Side-chain replacements in a minibinder against an antitermination regulator

The target is an antitermination regulator from Eubacteriales, or possibly one domain of it: MVNVIVLFPKSSDAKNIRNVLMRSGIEVTAVCTSGSQVIHRIGDLDEGLLVCGYKYSDMMYDELREYLPKDFAMLVVTSRTHLEELNISGVPCLPMPIKVYALVEKVQGMLAEIVLEKKRRRKKLRERTPEQKALIEEAKSIIMQNNGMTEAEAHSYLQKYSMDSGMNMVNTAKLILEVF

The starting binder is: NDDDDDDERELEIVLRSMFRRAFGGPSPREERIVERLERFLRRRRFGRKVALRIFRYIIEMLRMERRRQRRQ

Modelled complex:
């Protein structure tokens, strides 16, 4: 399931956006009023969409963007004066005042793209070469031998390392083999 | 590029400080592992935040290895 988080500094605005999305069949995982709340909440999440304003009490969208995992998308809803900046930066955006149909359509489209990219990534994993699979298995072996981990624990450790570093599993395995 | 070289030297200084703080008396094996890790990070030109995360993971693996050796 793809997570949807709503972030606006006014709680009423965030709740209104959540209600619009939920009436359209889009489940909202969390409603937040600060960038720090989002950072805490996404620590347990792999993928999702953040629907947010331009500025919050503790940071602005560009600062928050730096904390998002690569697979966590951002949609900024803001005044027309900020749209050119966001478009140049490649950040998806919608103008205020929010039109319900535009918000729902944009969010549905972005969620669909996240799902498609997830499928492409799974396809790539299934298409690993025998050499790439062997590297991953060798790296798991090193972790198991040196740290006393089970195969499942070593696999989970590599996956977490891969996600946190932004390296794919093959490159993470290469790091382990080169260093150890 | 001179600016890039200065940034990498600063990162290496921070990483060595972290290593010395984590291991008061590192083994020759641990020294070689950290040296290889520093070369890996330099070649790949990771951002500072990511490089520190990678370094911390390797340091934690070495700490777990020490703890396991004590139990044996």
């Amino acid at each position: 399931m793809v997570n949807v988080i709503v972030l606006f500094p006014k709680s009423s605005d965030a709740k209104n956006i959540r209600n619009v999305l939920m009436r359209s069949g889009i489940e909202v995982t969390a409603v937040c009023t600060s960038g720090s709340q989002v950072i805490h909440r996404i620590g347990d999440l792999d993928e999702g969409l953040l629907v947010c304003g331009y500025k919050y009490s503790d940071m602005m969208y560009d600062e928050l963007r730096e904390y998002l995992p690569k697979d966590f998308a951002m949609l900024v809803v803001t005044s027309r004066t900020h749209l050119e900046e966001l478009n140049i930066s490649g950040v998806p955006c919608l103008p205020m005042p929010i039109k319900v149909y535009a918000l729902v359509e944009k969010v549905q489209g972005m969620l669909a793209e996240i799902v498609l990219e997830k499928k492409r990534r799974r396809k790539k994993l299934r298409e690993r070469t025998p050499e790439q699979k062997a590297l991953i298995e060798e790296a798991k072996s090193i972790i198991m031998q040196n740290n006393g981990m089970t195969e499942a624990e070593a696999h989970s450790y590599l996956q977490k390392y891969s996600m946190d570093s932004g390296m794919n599993m093959v490159n993470t395995a290469k790091l382990i083999l080169e260093v150890f | 590029n001179d600016d890039d070289d200065d940034d990498e030297r600063e990162l290496e200084i921070v990483l060595r400080s972290m290593f010395r703080r984590a291991f008061g008396g590192p083994s020759p094996r641990e020294e070689r592992i950290v040296e290889r890790l520093e070369r890996f990070l330099r070649r790949r030109r990771f951002g500072r935040k990511v490089a520190l995360r990678i370094f911390r993971y390797i340091i934690e693996m070495l700490r777990m290895e020490r703890r396991r050796q004590r139990r044996q």

All structures and effects described here are computed predictions, unverified by measurement.

The first variant carries R36->Y and F40->I. The binder's R36 rests on target V179 and hydrogen-bonds to its backbone, while F40 lies against target M167 and L175. If both replacements are introduced, binding is predicted to weaken greatly. No reliable complex emerges, so neither can be singled out, and the starting binder remains the parent sequence.

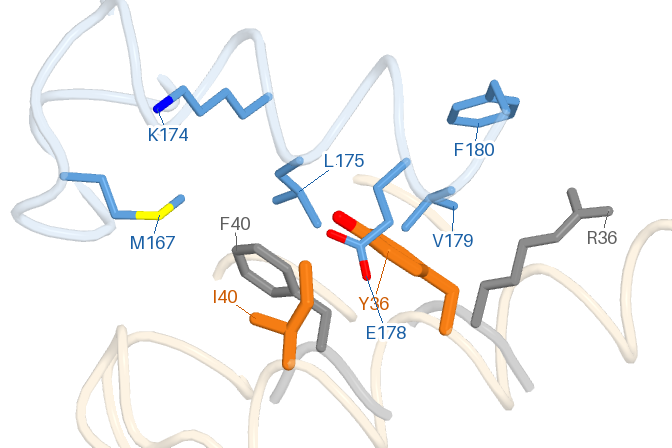
R36->Y and F40->I near target M167, L175 and V179, with old side chains gray, new ones orange and target residues blue. Throughout, dashed lines are the polar contacts of just the one model drawn; the text goes by what most predictions agree on, which may be fewer bonds.

Next, R36->L accompanies Y57->I. Besides R36's hold on target V179, this involves Y57, which touches target Y157, Y161 and D164 and hydrogen-bonds to D164. With these replacements, predicted affinity falls sharply. The placement is again uncertain. Neither new side chain can form hydrogen bonds, which may matter at either site.

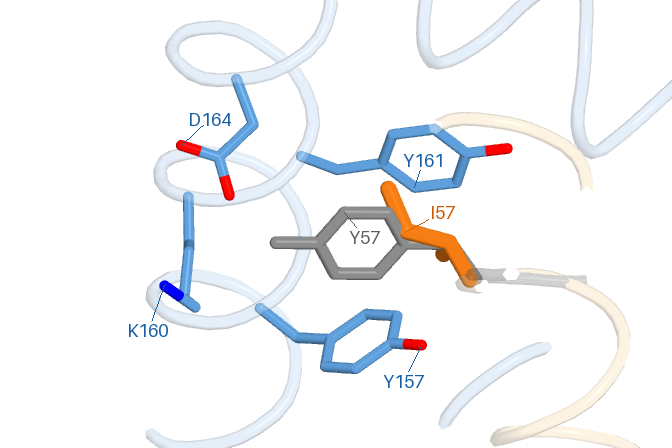
Y57->I beside target Y157, Y161 and D164.

Another variant pairs R36->K, at the V179 contact, with R68->H. The binder's R68 lies on target N147 and G148 and hydrogen-bonds to the backbone of Q145. The resulting complex is likely no different in strength from that of the parent sequence, which is retained. Both new residues keep the packing but lose the hydrogen bonds, suggesting those bonds are dispensable.

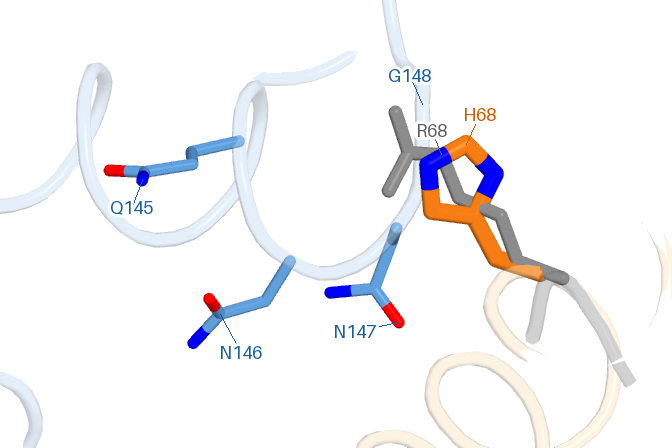
R68->H beside target Q145, N146, N147 and G148.

F40->R and K49->W alter the binder's contact with target M167 and L175 and a lysine that only grazes target Y67. If they are introduced, binding is expected to weaken greatly. The model finds no dependable arrangement. Exchanging a ring for a charge on a hydrophobic patch is a plausible cause, though the tryptophan could contribute.

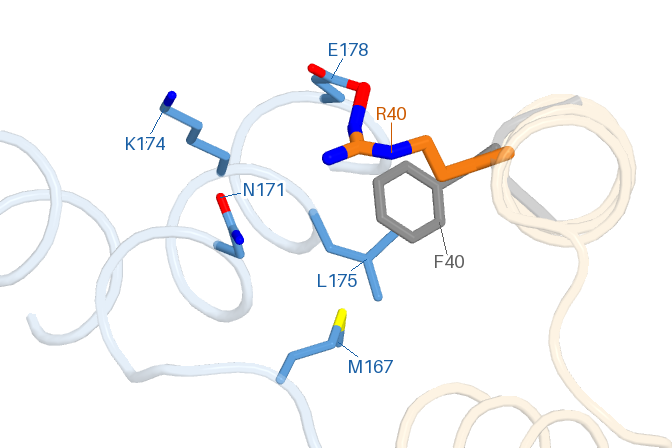
F40->R near target M167, K174, L175 and E178.

R29->S comes with L37->M. The binder's R29 only brushes target N146 and F180, while L37 sits against V179. With this pair, predicted affinity drops steeply. There is no trustworthy complex to inspect, and the old contacts do not explain so large a loss.

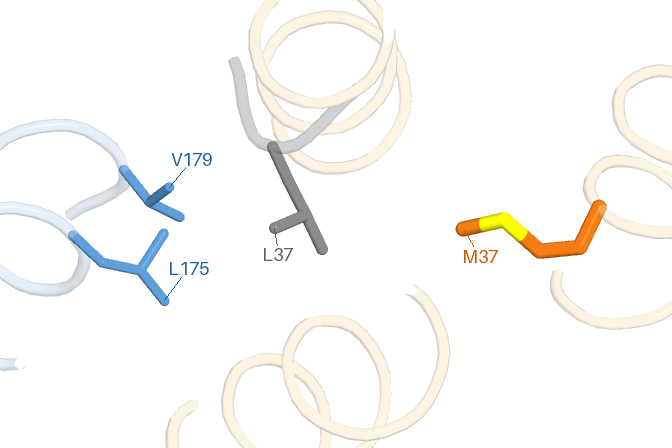
L37->M near target L175 and V179.

R36->K returns with R68->Y, replacing the arginines that bond to the backbone at target V179 and Q145. This complex is likely tighter than with the parent sequence. K36 stays on V179, Y68 covers target N146, N147 and G148, and the binder's M61 gains target I143. Because the variant with K36 and H68 was neutral, tyrosine appears to make the difference, perhaps by laying a broader ring over this small-residue turn in the target. Both replacements enter the parent sequence.

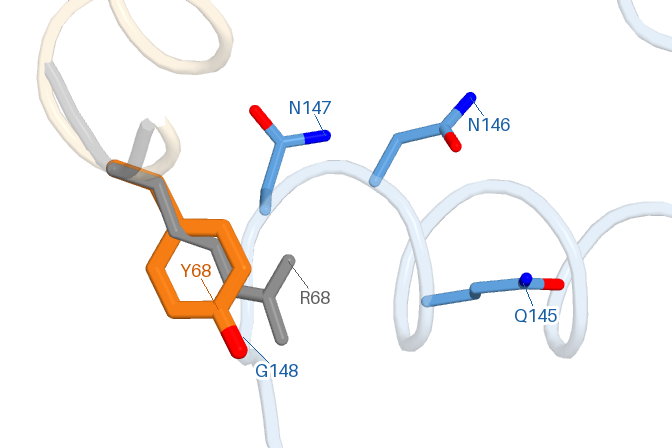
R68->Y beside target N146, N147 and G148.

The following variant combines L37->A and M61->L. The binder's L37 now makes only glancing contact with target L175 and V179, and M61 touches target I143, Y157, I176 and F180. If both are introduced, binding is predicted to improve. A37 meets V179, while L61 keeps Y157 and F180 and forms a backbone hydrogen bond with target N147. The binder's I58 also reaches target L175. Shorter side chains may let the helices settle closer, and both are carried forward.

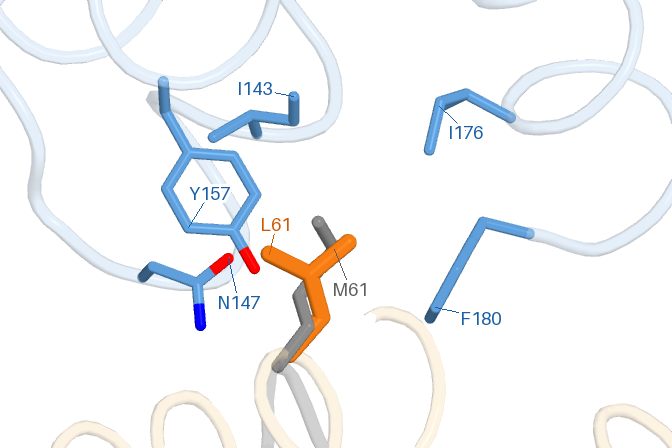
M61->L among target I143, N147, Y157, I176 and F180.

I33->V and V50->Q change a binder residue resting on target V179 and F180 and one that now scarcely reaches target S165. With them, computed affinity rises. V33 preserves both contacts, and Q50 hydrogen-bonds to the backbone of S165. The longer, polar glutamine offers a plausible explanation, though it is not tested alone. Both join the parent sequence.

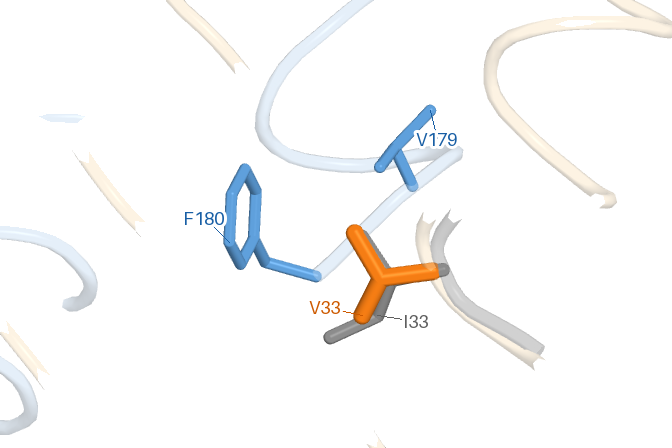
I33->V beside target V179 and F180.

G47->P, Y57->K and I58->F arrive together. The binder's G47 is a loop residue without steady target contact, Y57 touches target Y157, Y161 and D164, and I58 touches target L175 and F180. The new complex is likely tighter than with the parent sequence. K57 stays along Y161 and forms a salt bridge with D164. F58 lies on target V179 and F180, with a backbone hydrogen bond to Y161. The binder's F40 and I54 gain target K174 and S165, respectively, while its A37 loses V179 and its E60 loses Y157. Charge pairing, aromatic packing and a loop stiffened by proline could each help, and all three replacements are kept.

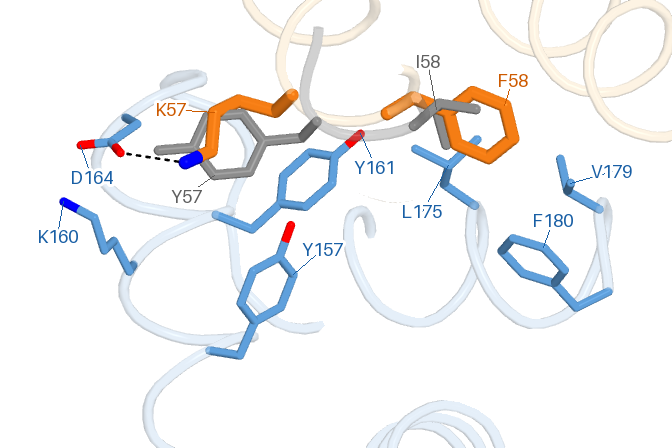
Y57->K and I58->F near target Y161, D164, V179 and F180.

R29->Y and R56->A remove binder arginines, the first skimming target N146 and F180, the second lacking a steady partner. If they are introduced, binding is predicted to weaken. Y29 hardly reaches F180, and the binder's V33 loses it, although F58, L61 and E65 pick up contacts. These mixed shifts give no clear explanation, and the parent sequence stands.

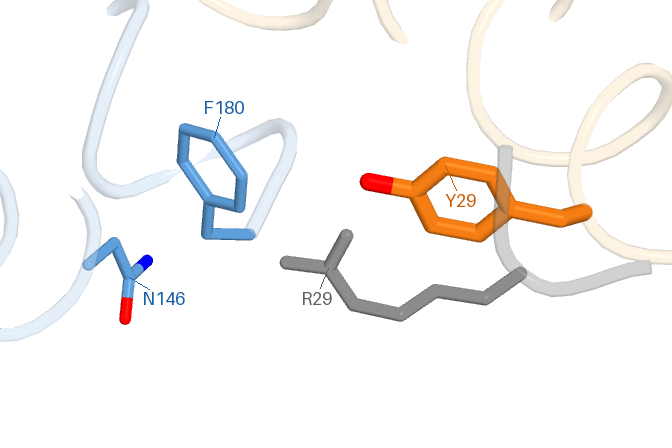
R29->Y near target N146 and F180.

R29->Y is then paired with F46->Y, whose original ring rests on target M167. With this combination, predicted affinity falls. Y46 keeps M167 and adds a hydrogen bond to target N171, while Y29 remains marginal. Suspicion falls on R29->Y, shared with the previous variant, though the contacts do not show why.

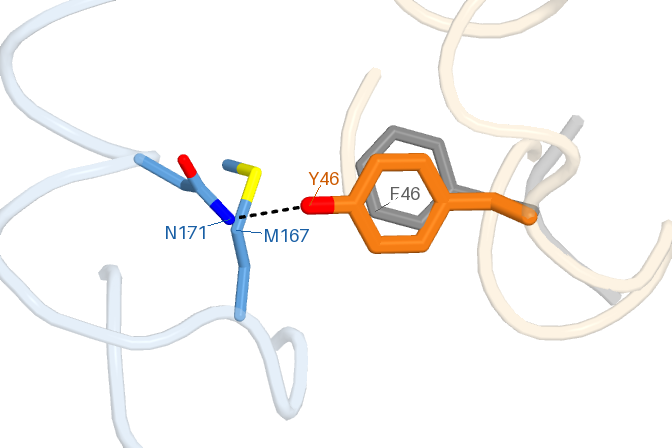
F46->Y beside target M167 and N171.

In the variant with F40->H and L62->F, the old binder residues are F40, now spanning target M167, K174, L175 and E178, and L62, against target F180. The complex is likely far looser than with the parent sequence, and its geometry is unresolved. Histidine is smaller and more polar than phenylalanine, and every variant replacing F40 has fared badly, although crowding by F62 is also possible.

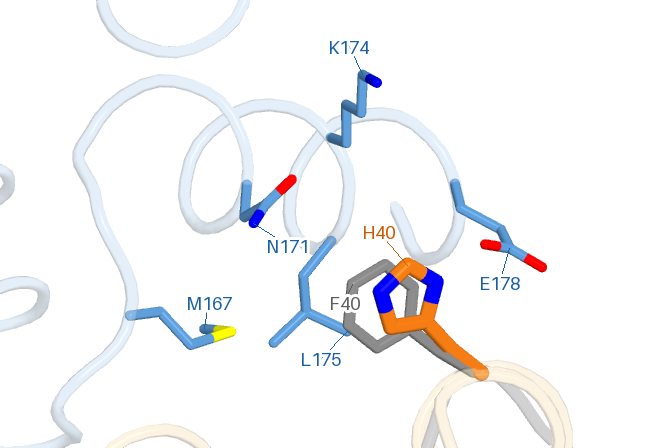
F40->H near target M167, K174, L175 and E178.

V14->A and K49->A trim binder side chains with no lasting target contact. If both are introduced, binding is expected to stay about the same. The alanines make no steady contacts either, consistent with positions outside the interface. Neither is kept.

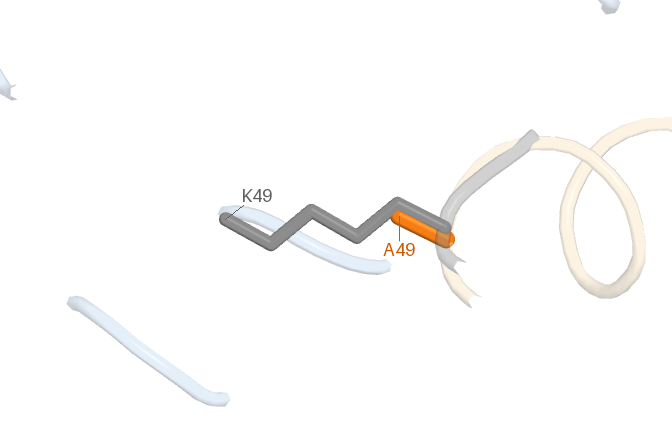
K49->A, with no target residue close enough to be drawn.

S27->T, F46->Y and Q69->R follow. The binder's S27 has no steady partner, F46 rests on target M167, and Q69 hydrogen-bonds to the backbone of target N146. With all three, computed affinity stays roughly where it was. T27 remains free, Y46 keeps M167, and R69 loses the hydrogen bond, which seems to matter little. The parent sequence is unchanged.

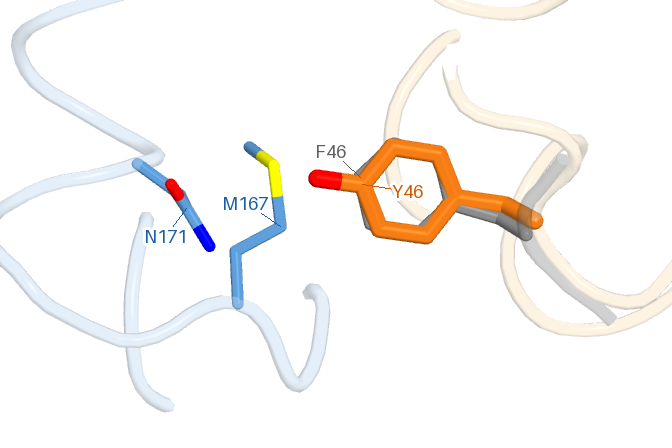
F46->Y beside target M167 and N171.

V33->G and K57->R alter the binder's packing against target V179 and F180 and its contacts with target Y161 and D164. This complex is likely looser than with the parent sequence. R57 preserves both the packing and the salt bridge, whereas G33 loses F180 and nearly all contact with V179. Glycine, which lacks a side chain and tends to destabilize helices, is the likelier cause. Neither replacement is retained.

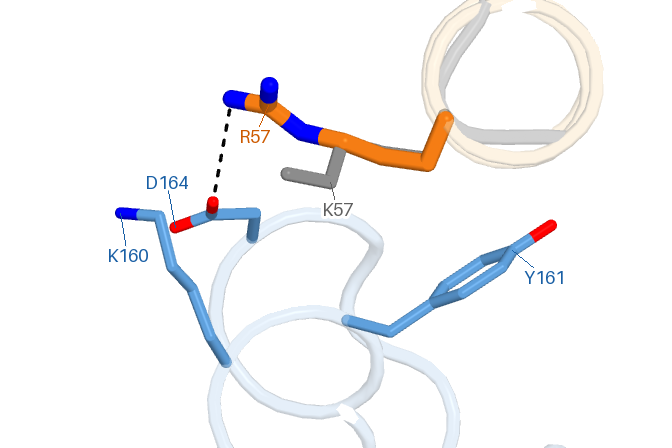
K57->R beside target K160, Y161 and D164.

S27->T and F46->Y are also tested as a pair, changing the free loop serine and the ring on target M167. If they are introduced, binding is predicted to stay about the same. Y46 holds M167, though the binder's F40 loses it. The added hydroxyl seems to bring no net benefit, and the parent sequence is retained.

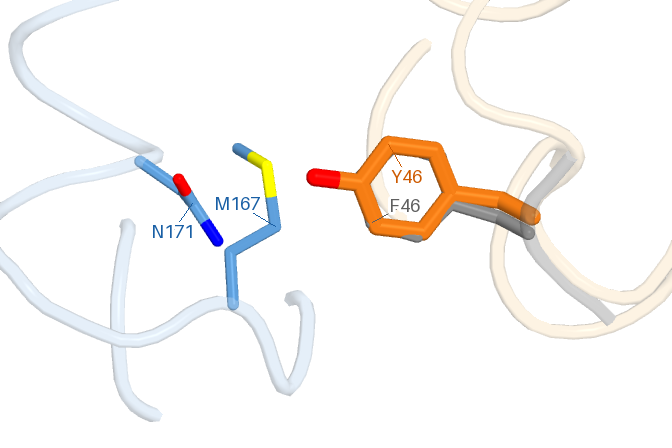
F46->Y near target M167 and N171.

The best design carries I33->V, R36->K, L37->A, G47->P, V50->Q, Y57->K, I58->F, M61->L and R68->Y. It is predicted to bind far better than the starting binder, through a confidently modelled interface. Its sequence is: NDDDDDDERELEIVLRSMFRRAFGGPSPREERVVEKAERFLRRRRFPRKQALRIFRKFIELLRMERRYQRRQ

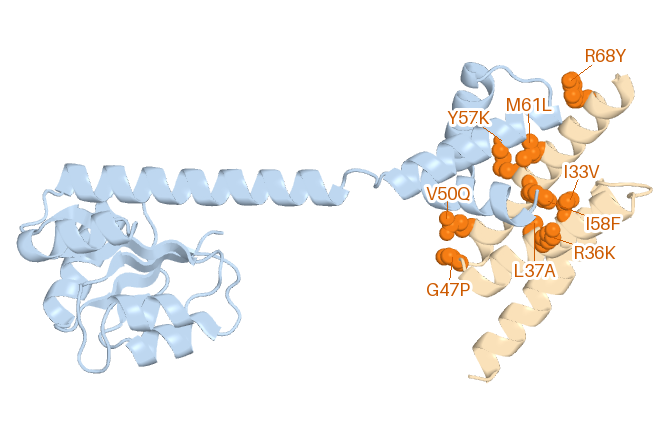
The final complex, with the target pale blue, the binder pale orange and side chains that differ from the start as orange spheres.

The predictions favor a binder that covers target V179, F180 and Y157 with hydrophobic side chains, supplied by V33, F58, L61, L62 and M64, with the stem of K36 alongside. Target M167 and L175 appear to want phenylalanine at binder position 40, and M167 accepts either phenylalanine or tyrosine at 46. Around these patches, the models favor positive residues at binder positions 57 and 43 for target D164 and E178, glutamine at 50 for the backbone of target S165 and G166, and tyrosine at 68 over target N146 to G148.

They argue against replacing the binder's F40 or R29, and against glycine at 33, tyrosine or leucine at 36, methionine at 37, isoleucine at 57 and phenylalanine at 62. Each of these cautions comes from combined replacements, so the case against any single one remains an inference.